# Fitting a nanobody to a ribonuclease P protein

One face of the ribonuclease P protein component from Winkia poses a mixed chemical problem. A strand offers backbone hydrogen bonds, while the neighbouring helix sets greasy side chains between basic residues at one end and acidic ones toward the other. A binder has to accommodate them all.

Target sequence: MVDPADFTTAIKGVRGATKQMVVHMSDQSDTSTLVGFIVPKKVFPHAVDRNLVKRRLRHLMASRLEQIEGRKVAIRVLPGIRGVSFHALEESLDLAIVKACKKVGQQ

Starting nanobody: QLQLQESGPGLVKPSETLSLTCTVSGGSITNRNDFWGWIRQPPGKGLEWIGHISYSGIPLYNPSLENRVTISVDTSKNQFSLKLSSVTAADTAVYYCARYKRDIESSTLRYVRGQGTLVTVSS

Computed backbone of the complex, before any changes:
Amino acid sequence: MVDPADFTTAIKGVRGATKQMVVHMSDQSDTSTLVGFIVPKKVFPHAVDRNLVKRRLRHLMASRLEQIEGRKVAIRVLPGIRGVSFHALEESLDLAIVKACKKVGQQ
Amino acid sequence: QLQLQESGPGLVKPSETLSLTCTVSGGSITNRNDFWGWIRQPPGKGLEWIGHISYSGIPLYNPSLENRVTISVDTSKNQFSLKLSSVTAADTAVYYCARYKRDIESSTLRYVRGQGTLVTVSS
Repeated sequence: MVDPADFTTAIKGVRGATKQMVVHMSDQSDTSTLVGFIVPKKVFPHAVDRNLVKRRLRHLMASRLEQIEGRKVAIRVLPGIRGVSFHALEESLDLAIVKACKKVGQQ
Repeated sequence: QLQLQESGPGLVKPSETLSLTCTVSGGSITNRNDFWGWIRQPPGKGLEWIGHISYSGIPLYNPSLENRVTISVDTSKNQFSLKLSSVTAADTAVYYCARYKRDIESSTLRYVRGQGTLVTVSS
């Protein structure tokens, strides 16, 4: 995330979590749609590994932005993401998004 | 400011090809950090991603539609297009074109969409 306010807005919202990641989603709708990726050094100490997982998640999100229409989203990876296949990553992302979207509907 | 305007026939007969064009103004379609795509919303349903393409890249399509979808770019007209073949009533929807913007430095992805155009598939 570039703008700290966008990061704060997403983090203050609702959460959908799996063993691999947490999807933070703003609870108010906006005219813009944004997703950013948080890959902590504790989870991936080497920059090449952090960049790889960011690229994989960005690729997956490029076909899913309509599911988060009008939201600021931050996706934080968790240690459970290490060593998972691309297909498992895709399944985990879809589940985390569904969980977050359900909580926005309850708010 | 970037503007996206959908155009094309509002009525298409079953089994024919749905064809739409998106005209981009206030920005260039040749920006390497941008992808250009199509999304639709059937009546009473949620938004469905159809696919996207960069101005020089290979397209990526929704697997449920990929055998019927073509997205193309015309850089000389600052336009991109959608063709969806063999349509049925299930393809009736509001169709939106969209710009996806990738910011490498911030590791963010943004999108905006046009106002949409209704396409009805009917005899």

All structures here are predicted, and every binding outcome is computed from them rather than measured. Numbering runs sequentially along each chain, without an antibody scheme. Mutations are always in the nanobody, and each mutant is ranked against the parent, the best design so far.

## CDR3 and CDR1 against the helix

R102S+L109N gives a large predicted loss. In the parent's CDR3, R102 lies against the like-charged target R58, while L109 pairs its backbone with target V35 and nestles against target M61, A62 and L65. The mutant cannot be placed reliably. Polar asparagine probably suits that greasy patch poorly, though either mutation could be responsible.

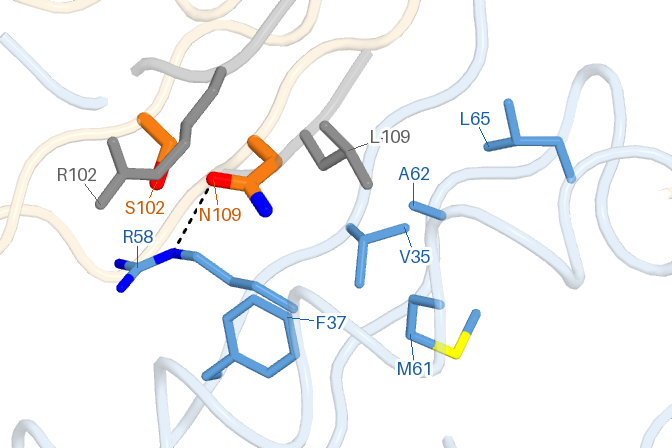
R102S+L109N near target V35, R58, M61, A62 and L65, with old side chains gray, new ones orange and target residues blue. Each close-up shows one of several predicted models, with close polar atoms joined by dashes; a bond that most other predictions lack is treated as absent in the text.

For F35G, in CDR1, the predicted effect is negative. The parent's phenylalanine rests on target A62, and the mutant has no dependable binding geometry. Glycine likely both uncovers the alanine and loosens the nanobody's backbone.

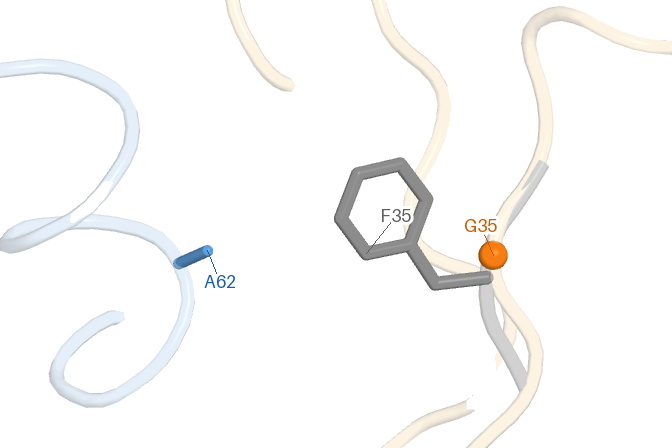
F35G beside target A62.

## CDR3 along the strand

T108W+R110I brings a large predicted loss. The parent's T108 touches target M1, L34 and V35, and its R110 also leans on L34. No convincing complex emerges for the mutant. Tryptophan may be too bulky here, but this pair cannot separate the two effects.

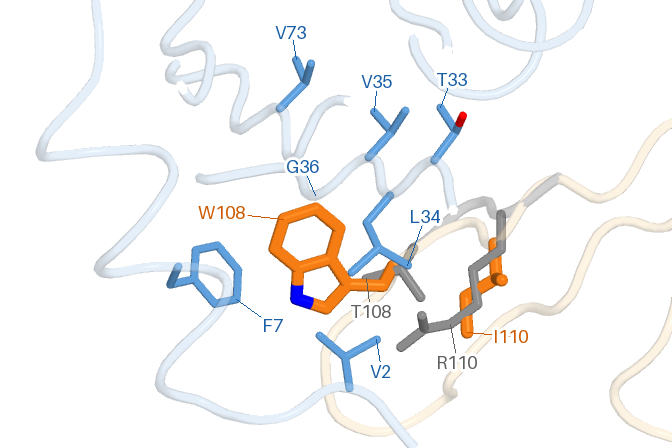
T108W+R110I among target V2, F7, L34, V35 and G36.

R110S yields a large predicted gain and becomes the parent. Serine touches target L34 just as arginine does, so the contacts alone do not explain it. Perhaps a short, uncharged side chain lets CDR3 settle more easily along the strand.

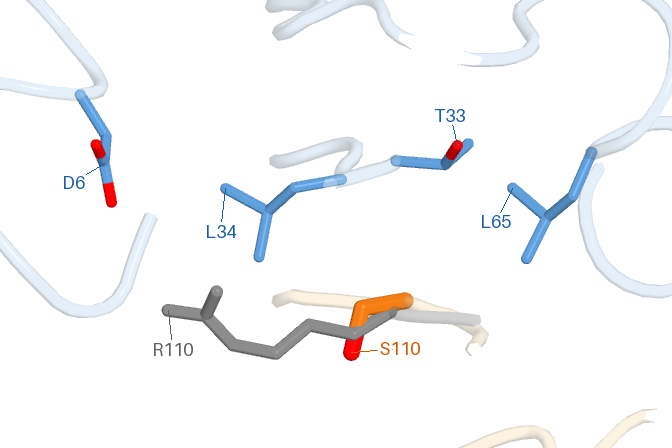
R110S near target D6, T33, L34 and L65.

The predicted effect of Y111V is strongly negative. The parent's tyrosine forms a backbone hydrogen bond with target T33, lies against target T33, L65, E66 and E69, and hydrogen-bonds to that last glutamate. With valine, the nanobody's placement is uncertain, plausibly because this side chain has neither the reach nor the hydroxyl.

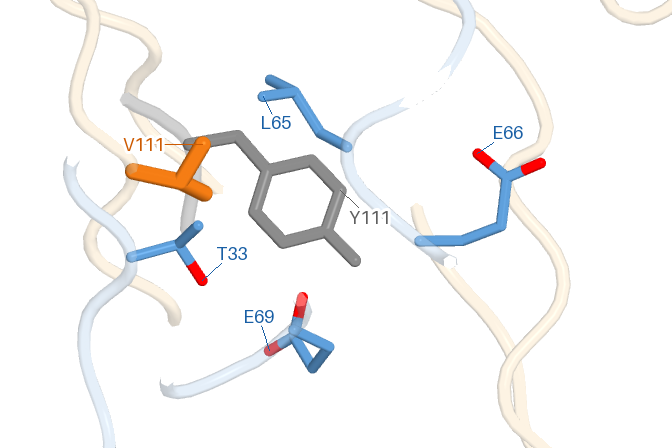
Y111V beside target T33, L65, E66 and E69.

T30S+S107N leaves predicted binding about level. Position 30, in CDR1, makes no lasting target contact either way. The parent's S107 pairs with the backbone of target F37 and hydrogen-bonds to target K54. Asparagine keeps the pairing, trades the K54 bond for another to the F37 backbone and touches both residues, apparently an even exchange.

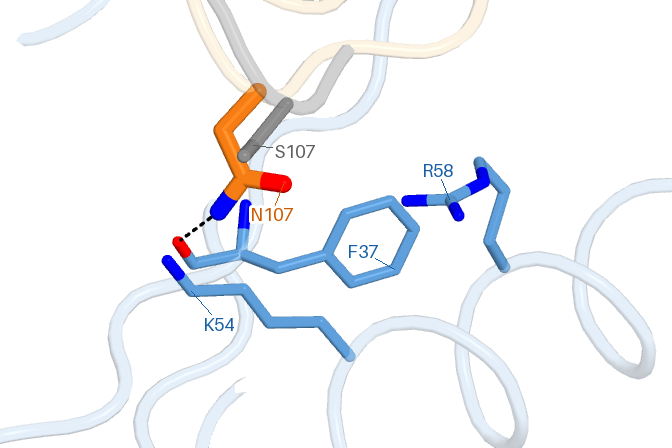
S107N near target F37, K54 and R58.

With S107N+S110M, the predicted loss is large. Asparagine makes the same contacts as in the previous mutant, and methionine still touches target L34. However, nanobody T108 slips off L34, and nanobody Y111 stops packing against target E69. Since S107N is tolerated alongside T30S, suspicion falls on methionine, whose length may disturb the loop's seating.

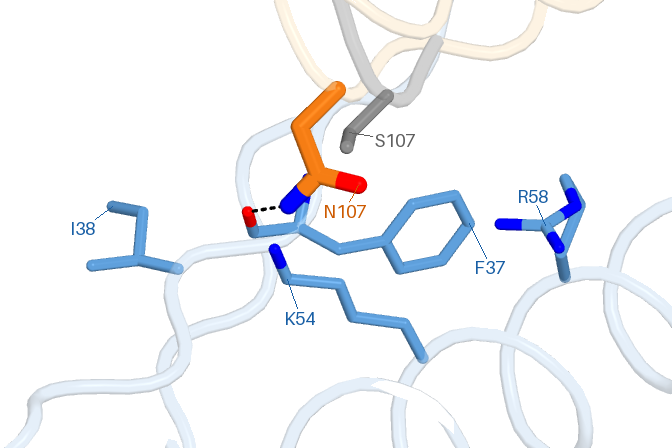
S107N near target F37, I38, K54 and R58.

T108Y produces a large predicted loss. The parent's threonine fits among target M1, L34, V35 and G36, whereas the mutant has no trustworthy docked position. This single mutation suggests that a big aromatic ring lacks room here, consistent with the earlier pair containing T108W.

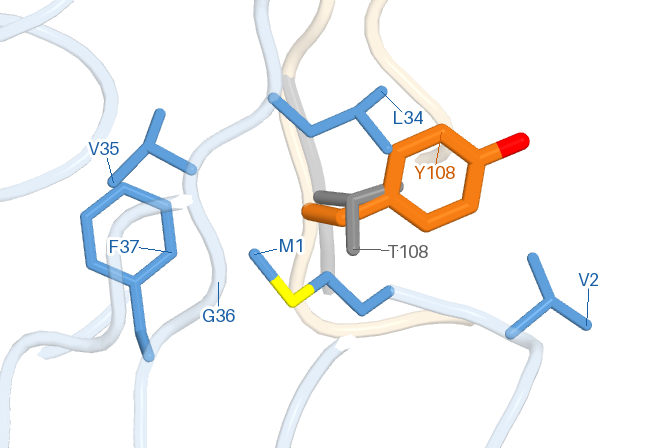
T108Y among target M1, V2, L34, V35 and G36.

## CDR2 and the centre of CDR3

L60Y, in CDR2, has a positive predicted effect and is carried forward. Leucine only grazes target H59, while tyrosine rests against it. The broader aromatic surface probably bridges the gap to the histidine, extending the interface along the helix.

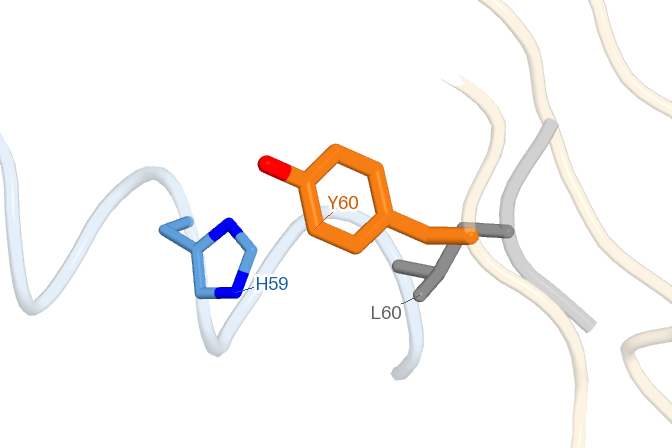
L60Y beside target H59.

For L109G+S110N, the result is a large predicted loss. Besides its backbone bond to target V35, the parent's L109 contacts target V35, R58, M61, A62 and L65, while its S110 touches target L34. The mutant's binding mode is unresolved. Removing a leucine that spans strand and helix is a likely cause, although S110N may contribute.

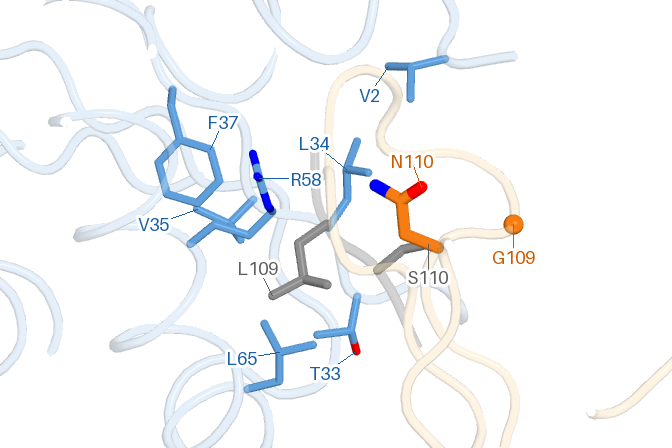
L109G+S110N laid onto the parent's pose, near target L34, V35, R58 and L65.

P59A is essentially neutral in the prediction, and the parent stays. Neither proline nor alanine at this CDR2 position holds a steady contact with the target, and the proline's rigidity seems dispensable.

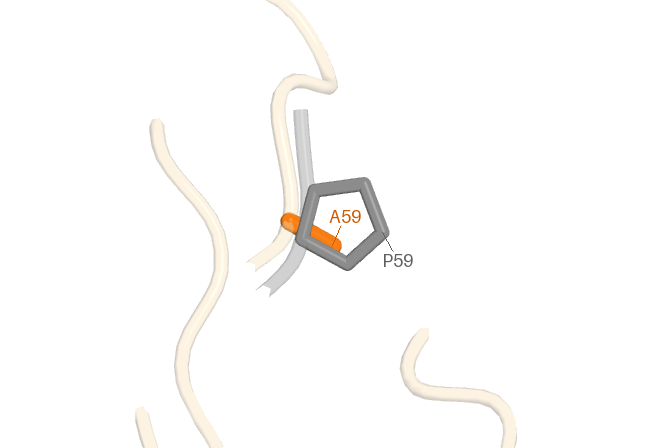
P59A, with no target residue close enough to draw.

## The flanks of the CDR3 strand

Y111M registers a predicted loss. Methionine touches target T33 and L65 and bonds to the T33 backbone, but lacks tyrosine's packing and hydrogen bond with target E69. Nanobody R113 gains contact with that glutamate, evidently without making up the difference. A flexible hydrophobic chain seems to do only part of tyrosine's job.

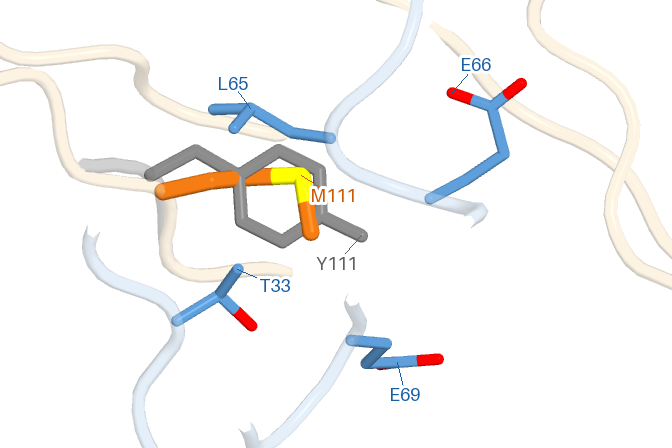
Y111M beside target T33, L65, E66 and E69.

P59A+S106L delivers a predicted gain, and both mutations join the parent. Position 59 still has no steady partner. Leucine at 106 touches target V2, as serine does, while nanobody T108 loses its contact with target V35. Because P59A alone is neutral, S106L probably earns the credit by offering valine a larger nonpolar surface.

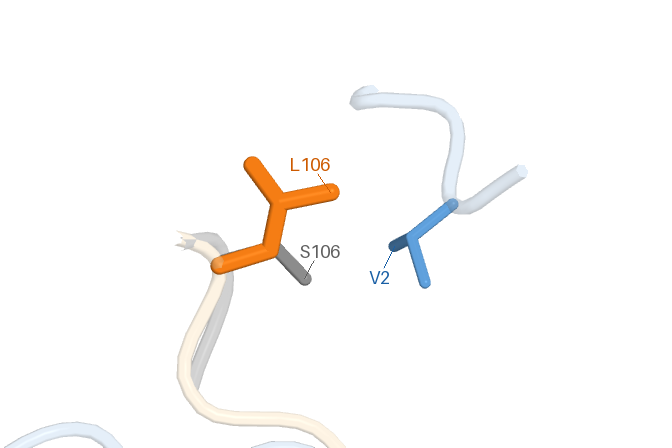
S106L beside target V2.

T108I makes little predicted difference. Threonine contacts target V2, F7, L34 and G36, and isoleucine keeps V2 and F7. Its similar branching near the backbone may fit where aromatic rings do not, with extra hydrophobicity perhaps offsetting the lost strand contacts.

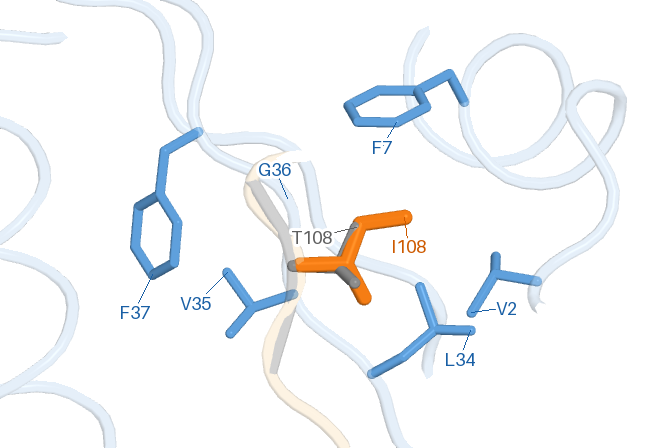
T108I among target V2, F7, L34 and G36.

Y111K has a strongly negative predicted effect. Lysine forms salt bridges with target E66 and E69, but gives up the backbone bond to target T33 and the ring's packing, including that against target L65. Nanobody L109 also loses touch with target R58. Charge pairing apparently cannot replace a well-seated ring, perhaps because water competes for those charges.

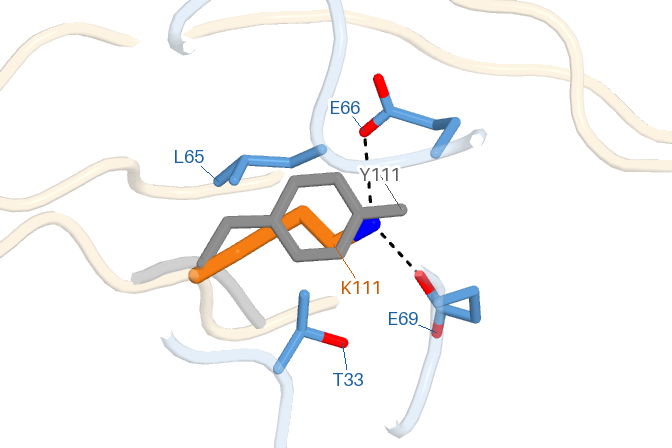
Y111K beside target T33, L65, E66 and E69.

After S107Y, predicted binding is about unchanged, so serine stays. Tyrosine surrenders the hydrogen bonds to target F37 and K54 and instead lies along target N51, K54, R55 and R58. Nanobody D103 gains a backbone hydrogen bond to R58, and the close approach of nanobody R102's like charge disappears. Meanwhile, nanobody T108 and L109 lose packing with target L34 and V35, respectively. Gains on the helix seem to cancel losses on the strand.

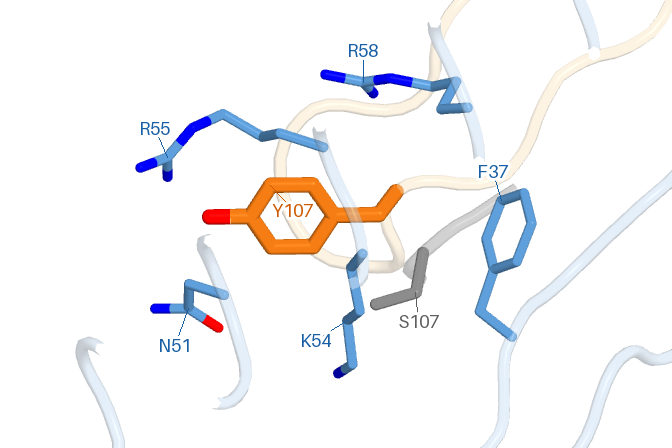
S107Y near target F37, N51, K54, R55 and R58.

## The whole interface

The best design overall is P59A+L60Y+S106L+R110S, which shows a large predicted gain over the start and has a confidently modelled interface.

Final nanobody: QLQLQESGPGLVKPSETLSLTCTVSGGSITNRNDFWGWIRQPPGKGLEWIGHISYSGIAYYNPSLENRVTISVDTSKNQFSLKLSSVTAADTAVYYCARYKRDIELSTLSYVRGQGTLVTVSS

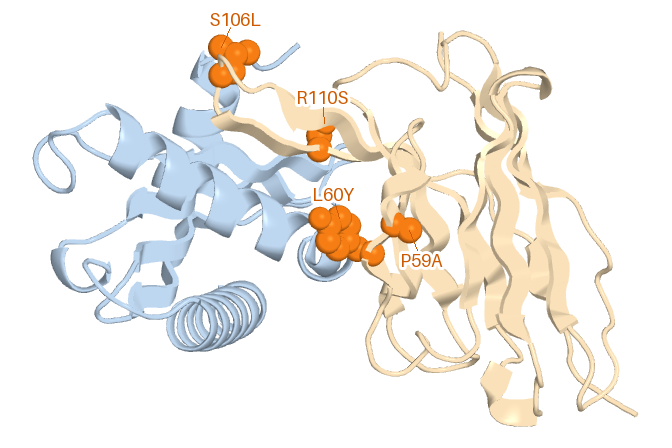
The final complex, with the target pale blue, the nanobody pale orange and the side chains of P59A+L60Y+S106L+R110S as orange spheres.

The predictions favor a CDR3 that pairs its backbone with the target strand, joining nanobody positions 107, 109 and 111 to target F37, V35 and T33. Leucine at 109 reaches the greasy face of the helix, and tyrosine at 111 combines broad packing with a hydrogen bond to target E69. Around them, the models prefer a small serine at 110, threonine or isoleucine at 108, and a hydrophobic leucine at 106. Position 107 is more forgiving.

Outside CDR3, the predictions favor aromatic rings at nanobody positions 35 and 60, covering target A62 and H59. The nanobody framework adds support, with I39, L47 and W49 along the helix and R113 salt-bridging to target E69.

The changes to avoid, on these predictions, are big rings at 108, long side chains at 110, removal of the ring at 35 and probably glycine or a polar residue at 109. They also argue against replacing Y111, even with a charge that complements the nearby glutamates.